The target is a flavodoxin from Archaea, and the binder is a minibinder of 66 residues. The structures and the changes in binding described here are a computational model's predictions, and none of them was observed in an experiment.

Target sequence: MRSIMICASIHHGNTLKLAKAIAEILEARIAEPSEADPREIAEYDLAGFGSGIYYGKHHETVLKFAERLPRVHGLPAFVFSTSGLPRIPLIHDYHKPLIEILEGKGFRVLGEFTCRGYSTHGPLRAFGGINRGRPDDRDLERARRFAEGILEKLEELRRSRS
Starting binder, the first current lead: QNPENMDPEDIPSAKDYKIVRRYMRKYKKAVKFLKKKGFNLSPKQVYDVFAVHLHLAMEEIKRRRQ

The first mutant carried isoleucine in place of Leu54 and proline in place of Leu56, both in the binder's second helix. The predicted binding call for the pair was a loss, so the starting design stayed the current lead. Leu54 had lain against the target's Leu85 and His92; isoleucine kept Leu85 but exchanged His92 for Ile88. Proline at 56 still touched the target's Phe127, as leucine had. Proline fits poorly within a helix, which may have contributed, but the two mutations were not separated.

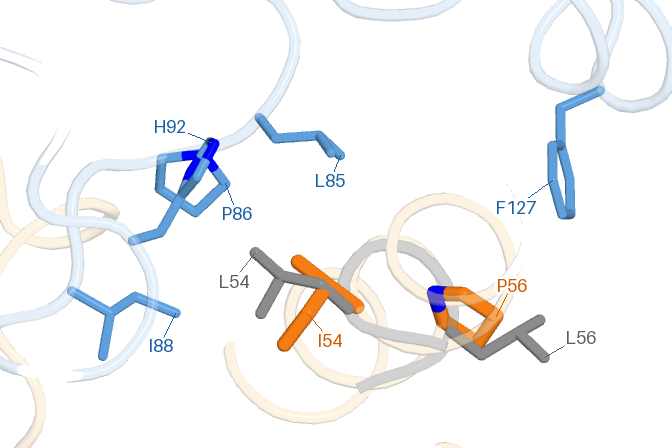
Isoleucine in place of Leu54 and proline in place of Leu56, with old side chains in gray, new ones in orange and the target's Leu85, Pro86, Ile88, His92 and Phe127 in blue. In every panel, a dashed line is a polar contact in that particular model; the discussion ignores those that don't recur across predictions.

The next mutant had aspartate in place of Glu4, in the loop before the first helix, and glutamate in place of Asp16, at that helix's start. Against the current lead, the pair was predicted to leave a better binder, and it became the new lead. Glu4 had made no steady contact. Aspartate formed a salt bridge with the target's Arg87, though it also sat close to the like-charged Glu112. Residue 16 touched nothing before or after. The contacts do not settle which mutation mattered.

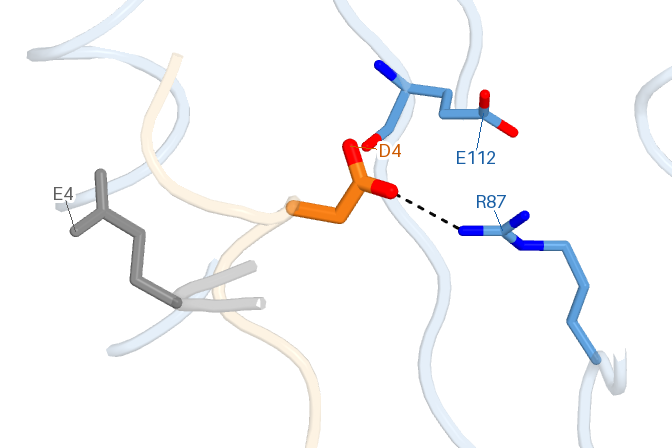
Aspartate in place of Glu4, with the old binder laid onto the new pose, near the target's Arg87 and Glu112.

Glutamate in place of Asp10, in the same loop, was then combined with isoleucine in place of Leu54. With these mutations, predicted binding came out weaker than for the current lead, which was kept. Asp10 had paired with the target's Arg116 and rested on Pro86; glutamate paired with Arg134 instead, and the binder's Asp7 lost its own salt bridge to that arginine. Two acids now engaged one arginine rather than two, a possible reason for the loss. Isoleucine at 54 again traded His92 for Ile88, so its share is unknown.

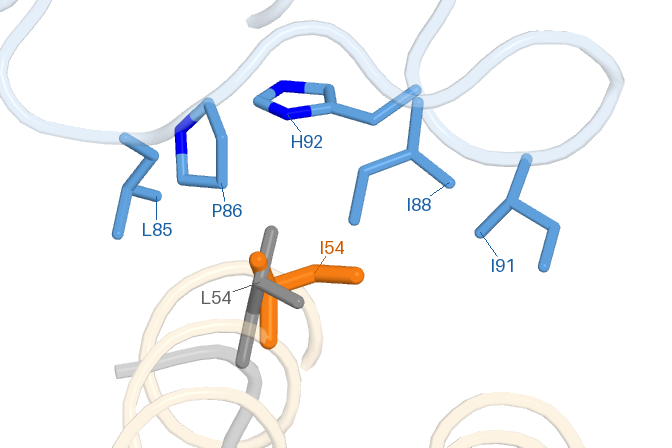
Isoleucine in place of Leu54, near the target's Leu85, Pro86, Ile88, Ile91 and His92.

Another mutant placed isoleucine at Asp7, in the loop, and glutamine at Phe50, in the second helix. The binding call was a predicted large loss, and the lead did not change. Asp7 had formed a salt bridge with the target's Arg134; isoleucine lay against Arg138 and Arg142, while the binder's Asp10 took over the pairing with Arg134. Phe50 had covered the target's Ile91 and His92, whereas glutamine made only slight contact with Ile91. A polar amide is probably a poor stand-in for an aromatic ring there, but the pair leaves the blame shared.

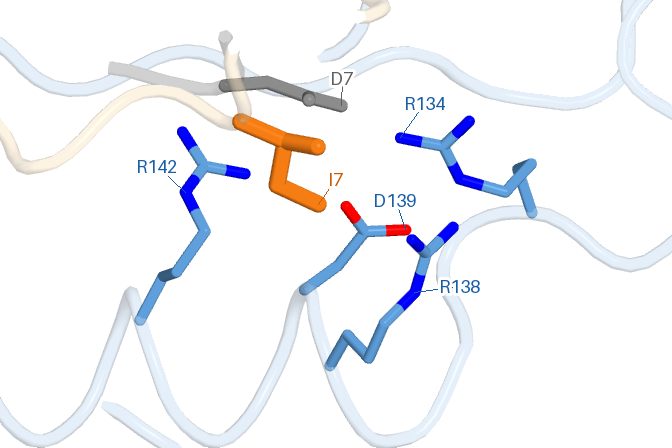
Isoleucine in place of Asp7, near the target's Arg134, Arg138, Asp139 and Arg142.

Glutamine in place of Asn5 and glutamate in place of Asp10 were tried together in the loop. Against the current lead, they were predicted to leave a poorer binder, and the lead stood. Asn5 had used its side chain to hydrogen-bond to the backbone of the target's Arg142; glutamine lost that bond but kept the one made by the binder's own backbone, and it touched Phe113 as well as Phe146. Glutamate held Arg116 and added Arg134, but left Pro86. The extra charge pairing brought no overall gain, and the contacts do not show which mutation cost more.

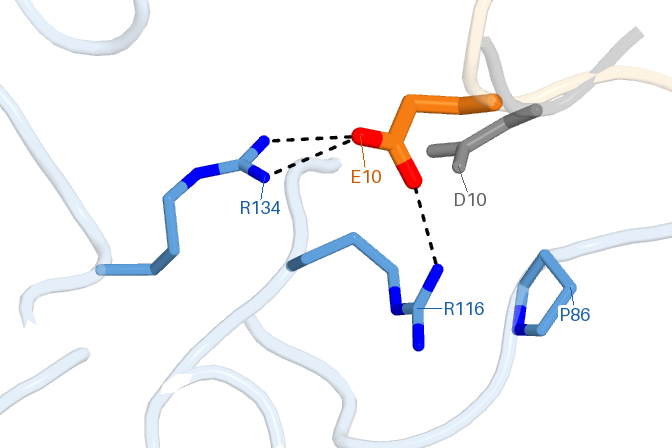
Glutamate in place of Asp10, near the target's Pro86, Arg116 and Arg134.

Asparagine in place of Phe50 was tested alone. With it, predicted binding came out far weaker than for the current lead, which was retained. Phe50 had rested on the target's Ile91 and His92 from the second helix; for asparagine, the model gave no reliable placement at the interface. A small polar side chain probably cannot replace the ring's broad nonpolar surface. Here no second mutation clouds the result.

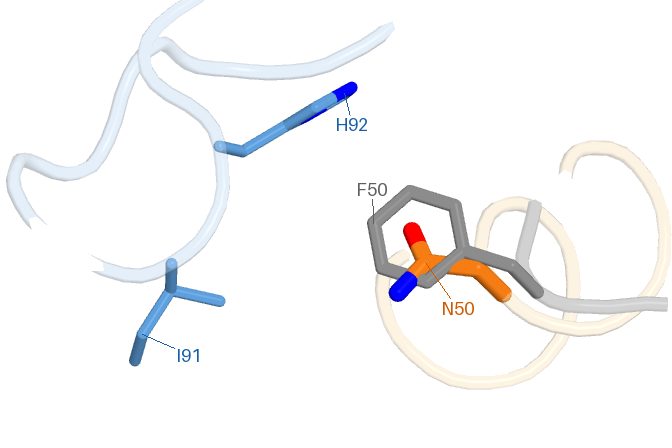
Asparagine in place of Phe50, near the target's Ile91 and His92.

Glutamine in place of Met6, in the loop, was also a single mutation. The predicted binding call was a gain, and this mutant became the current lead. Met6 had only grazed the target's Arg142. Glutamine's side chain hydrogen-bonded to the backbone of Arg87 and lay against Arg87 and Thr114. A polar side chain that can hydrogen-bond probably suits this polar patch better than a nonpolar one. Nearby, the salt bridge to the target's Arg134 passed from the binder's Asp7 to Asp10.

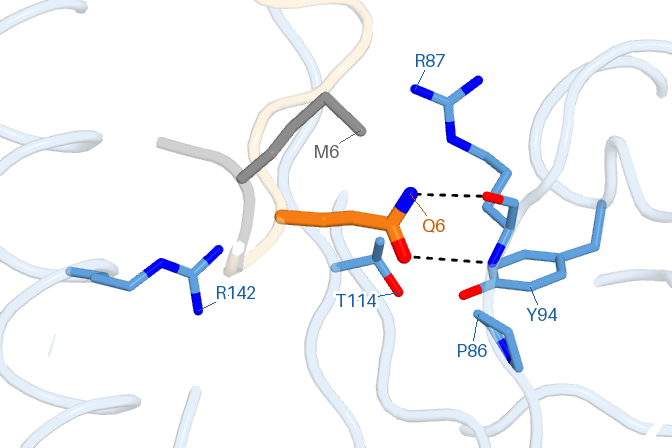
Glutamine in place of Met6, near the target's Pro86, Arg87, Tyr94, Thr114 and Arg142.

Phenylalanine then replaced both Lys44 and Leu54 in the second helix. Against the current lead, the double mutant was predicted to be a much poorer binder, and it was set aside. Phenylalanine at 44 still touched the target's Tyr55, as lysine had. At 54 it kept Leu85 and His92 and added Pro86 and Ile88. More contact therefore accompanied a large loss, and the listed contacts do not explain it.

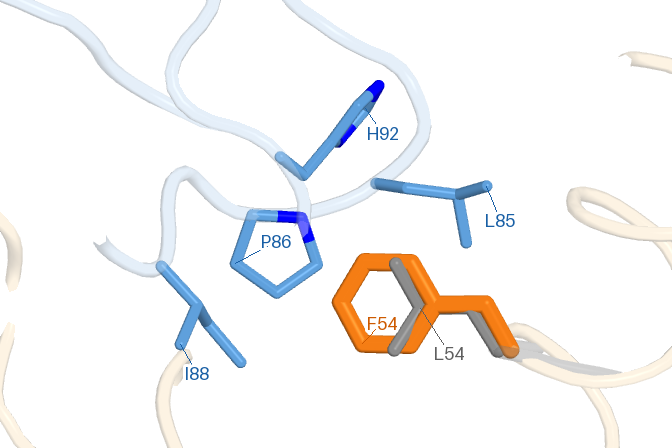
Phenylalanine in place of Leu54, near the target's Leu85, Pro86, Ile88 and His92.

The following mutant had glutamate in place of Asp4, in the loop, and isoleucine in place of Val46, in the second helix. Predicted binding came out about equal to the current lead, which was kept. Glutamate gave up the salt bridge with the target's Arg87 and rested on Arg145 instead; residue 46 touched nothing in either form. Asp7 took back the pairing with Arg134 from Asp10. Position 4 may accept either acid, since both can approach an arginine.

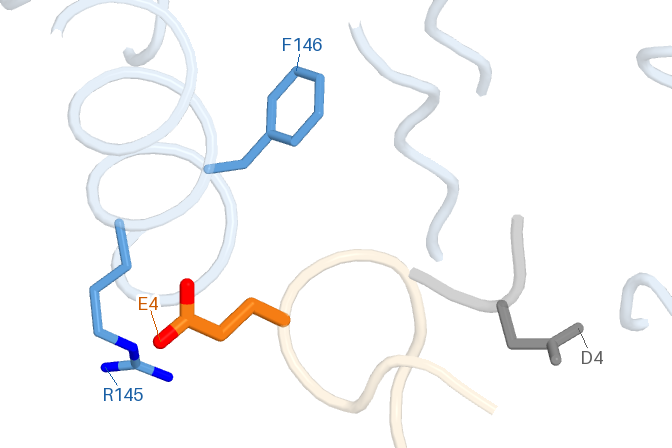
Glutamate in place of Asp4, with the old binder laid onto the new pose, near the target's Arg145 and Phe146.

Alanine in place of Gln1, at the start of the chain, was paired with threonine in place of Val20, in the first helix. The predicted binding call was no change, and the lead remained. Residue 1 made no steady contact in either form, and residue 20 only skimmed the target's Ile91 before and after. Threonine is close to valine in size, which may be why it was tolerated. Arg134 again moved from Asp10 to Asp7, without a visible cost.

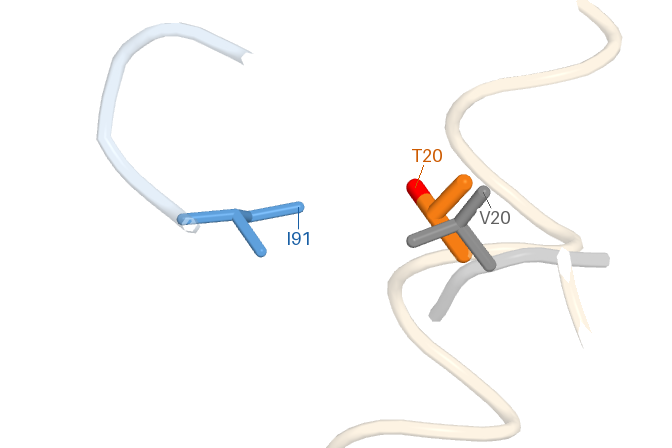
Threonine in place of Val20, near the target's Ile91.

Leucine in place of Met24, in the first helix, came next as a single mutation. Against the current lead, it was predicted to leave the binder essentially unchanged, and it was not carried forward. Methionine and leucine both rested on the target's Ile91. They are nonpolar and similar in size, so either probably serves this nonpolar contact.

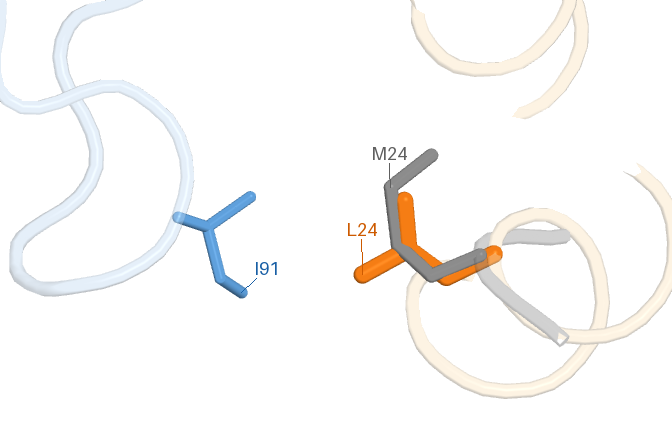
Leucine in place of Met24, near the target's Ile91.

Methionine in place of Pro12, in the loop, was joined with serine in place of Tyr47, in the second helix. With both, predicted binding came out weaker than for the current lead, which stayed in place. Methionine still touched the target's Ile88, as proline had. Tyr47 had covered Tyr55 and Gly56 and hydrogen-bonded to His92; serine kept only Tyr55. The missing aromatic ring is a likely contributor, but Gln6 also lost its hydrogen bond to Arg87's backbone, and the mutations were not separated.

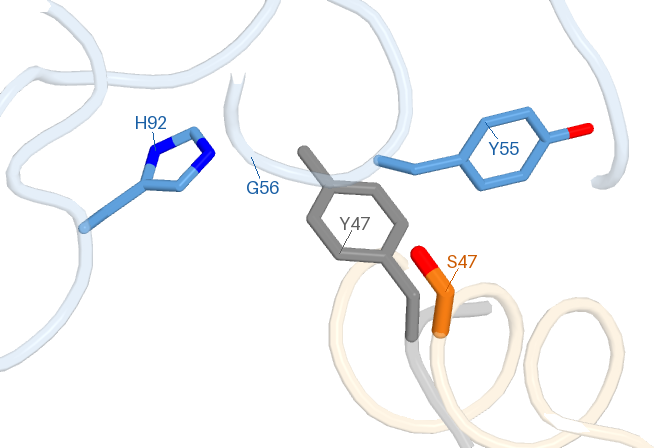
Serine in place of Tyr47, near the target's Tyr55, Gly56 and His92.

Lysine in place of Gln6 and isoleucine in place of Leu56 formed the next mutant. The binding call was a predicted loss, leaving the lead as it was. Lysine did not keep glutamine's hydrogen bond to the backbone of the target's Arg87, and its positive charge sat near that arginine's. Isoleucine at 56 lost leucine's contact with Phe127. Repulsion between like charges may have hurt, but position 56 could also have contributed.

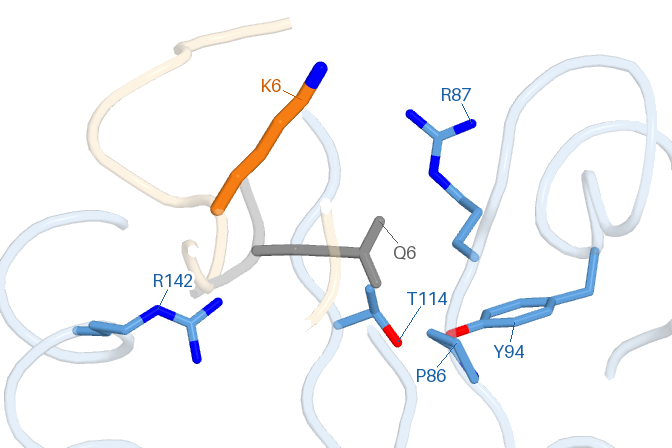
Lysine in place of Gln6, near the target's Pro86, Arg87, Tyr94, Thr114 and Arg142.

Arginine in place of Asn2 and methionine in place of Asn5 were both loop mutations. Against the current lead, they were predicted to leave a binder of about the same strength, and the lead was kept. Asn2 had brushed the target's Glu112; arginine made no steady contact. At position 5, the binder's backbone gave up its hydrogen bond to Arg142 and formed new ones with the backbones of Glu112 and Thr114, while methionine's side chain lay against Phe113, Arg142 and Phe146. These gains and losses may have balanced.

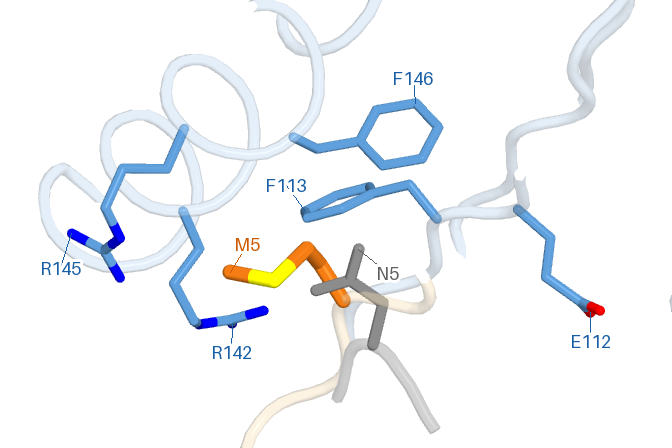
Methionine in place of Asn5, near the target's Glu112, Phe113, Arg142, Arg145 and Phe146.

Leucine in place of Gln6 tested that position alone. With it, predicted binding came out weaker than for the current lead, which stood. Glutamine's hydrogen bond to the backbone of the target's Arg87 disappeared, as did its contact with Thr114, and leucine met only the edge of Arg142. Leucine's side chain cannot hydrogen-bond, a likely reason for the loss.

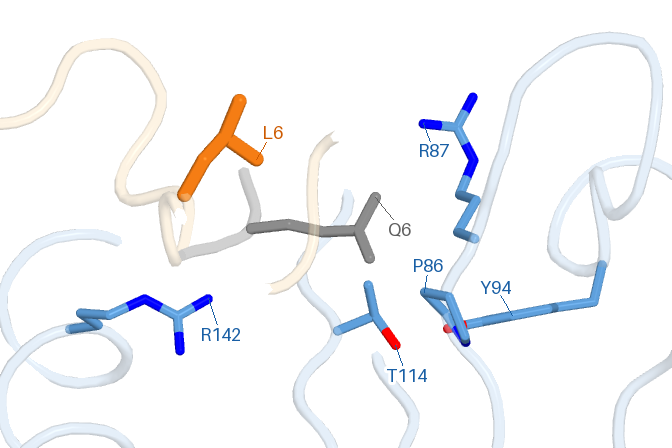
Leucine in place of Gln6, near the target's Pro86, Arg87, Tyr94, Thr114 and Arg142.

Arginine in place of Pro3, in the loop, was combined with serine in place of Leu54, in the second helix. The predicted binding call was a large loss, and neither mutation was kept. Arginine formed a salt bridge with the target's Glu103 and touched Gly111, where proline had only brushed Glu112. Serine kept Leu85 but lost His92. Serine's small side chain may have left that contact unfilled; the new charge pair, at any rate, did not rescue the mutant.

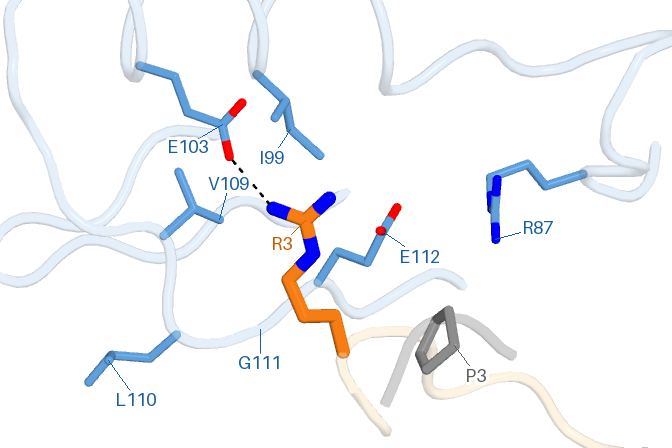
Arginine in place of Pro3, near the target's Arg87, Ile99, Glu103, Val109, Leu110, Gly111 and Glu112.

Alanine in place of Asp48 and glutamate in place of Leu54 were made together in the second helix. Against the current lead, the pair was predicted to leave a better binder, and it became the new lead. Alanine still touched the target's Pro123, as aspartate had. Glutamate kept Leu85 and His92, added Ile88, and hydrogen-bonded to His92. That polar contact may have helped, as may removing a charge beside a proline, but the two mutations cannot be told apart.

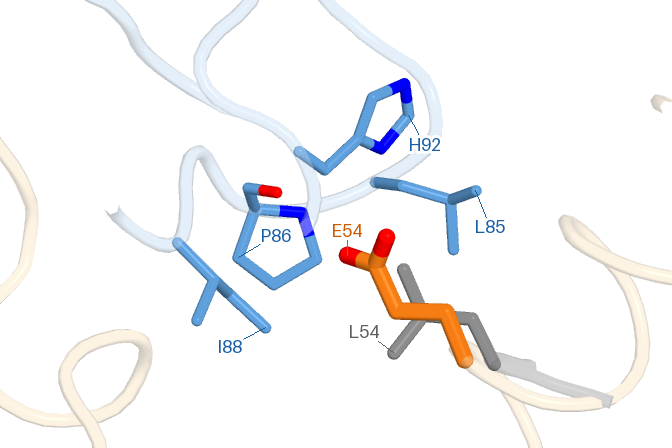
Glutamate in place of Leu54, near the target's Leu85, Pro86, Ile88 and His92.

Two loop prolines were then replaced, with glutamine in place of Pro8 and leucine in place of Pro12. With both, predicted binding came out far weaker than for the current lead, which was retained. Pro8 had made slight contact with the target's Arg142, and Pro12 had rested on Ile88. The model could place neither new side chain reliably. Losing two rigid prolines may have loosened the loop, but the mutations were not tested separately.

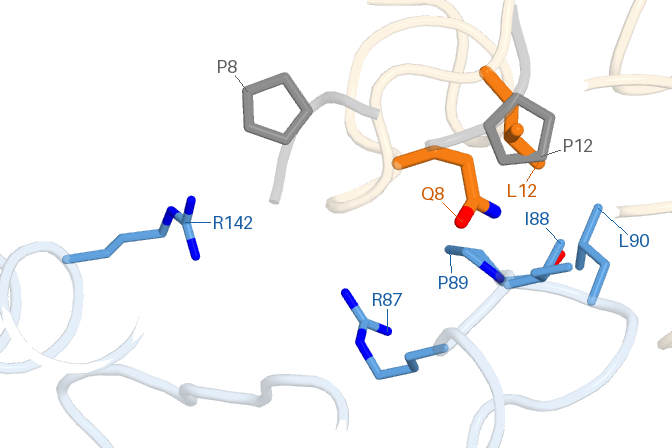
Leucine in place of Pro12 and glutamine in place of Pro8, with the mutant laid onto the earlier design's pose, near the target's Arg87, Ile88, Pro89, Leu90 and Arg142.

Asparagine in place of Gln1 was a single mutation at the start of the chain. The predicted binding call was no change, and the lead was kept. Gln1 had only brushed the target's Arg87, and asparagine made no steady contact. With so little interface there to begin with, a shorter amide probably had little to lose.

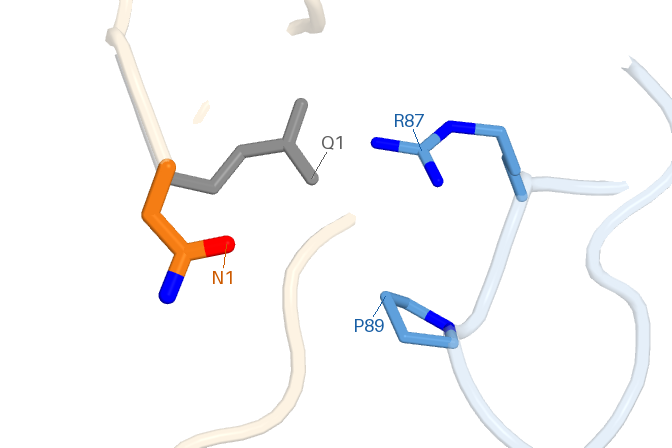
Asparagine in place of Gln1, near the target's Arg87 and Pro89.

The overall best was therefore the mutant with Ala48 and Glu54, which also carried Asp4, Gln6 and Glu16 from the earlier gains. It was predicted to bind far better than the starting design.

Final design: QNPDNQDPEDIPSAKEYKIVRRYMRKYKKAVKFLKKKGFNLSPKQVYAVFAVHEHLAMEEIKRRRQ

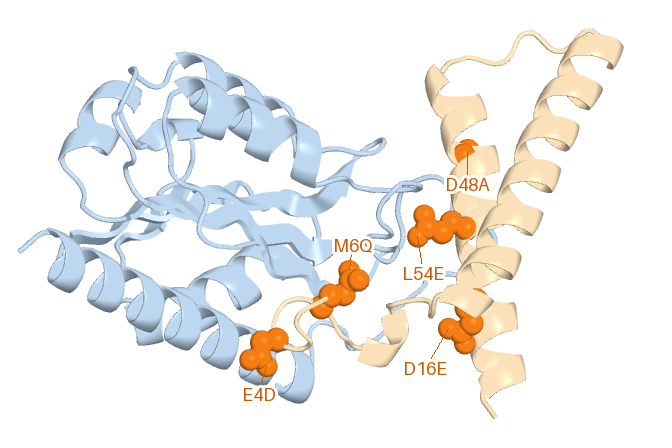
The whole final complex, with the target in pale blue, the binder in pale orange and the side chains that differ from the start as orange spheres.

For this target, the predictions favor a binder whose second helix brings an aromatic ring to Ile91 and His92. Phe50 fills that role, and polar replacements there should be avoided. Tyr47, against Tyr55, Gly56 and His92, also looks worth keeping, though it was changed only alongside Pro12. At position 54, glutamate appeared in a gaining pair, while isoleucine, phenylalanine and serine appeared only in losing ones; none was tested alone. Leu56 is best left in place, with similar doubt.

In the loop, position 6 calls for a neutral side chain that can hydrogen-bond to Arg87's backbone. Glutamine did better than methionine or leucine, and lysine fared badly in a pair. Acids at 7 and 10 suit Arg134 and Arg116, and aspartate at 10 is the safer choice, since glutamate there appeared only in losing pairs. Pro8 and Pro12 should not be replaced together. Position 24 accepts methionine or leucine against Ile91, and position 1 has little influence.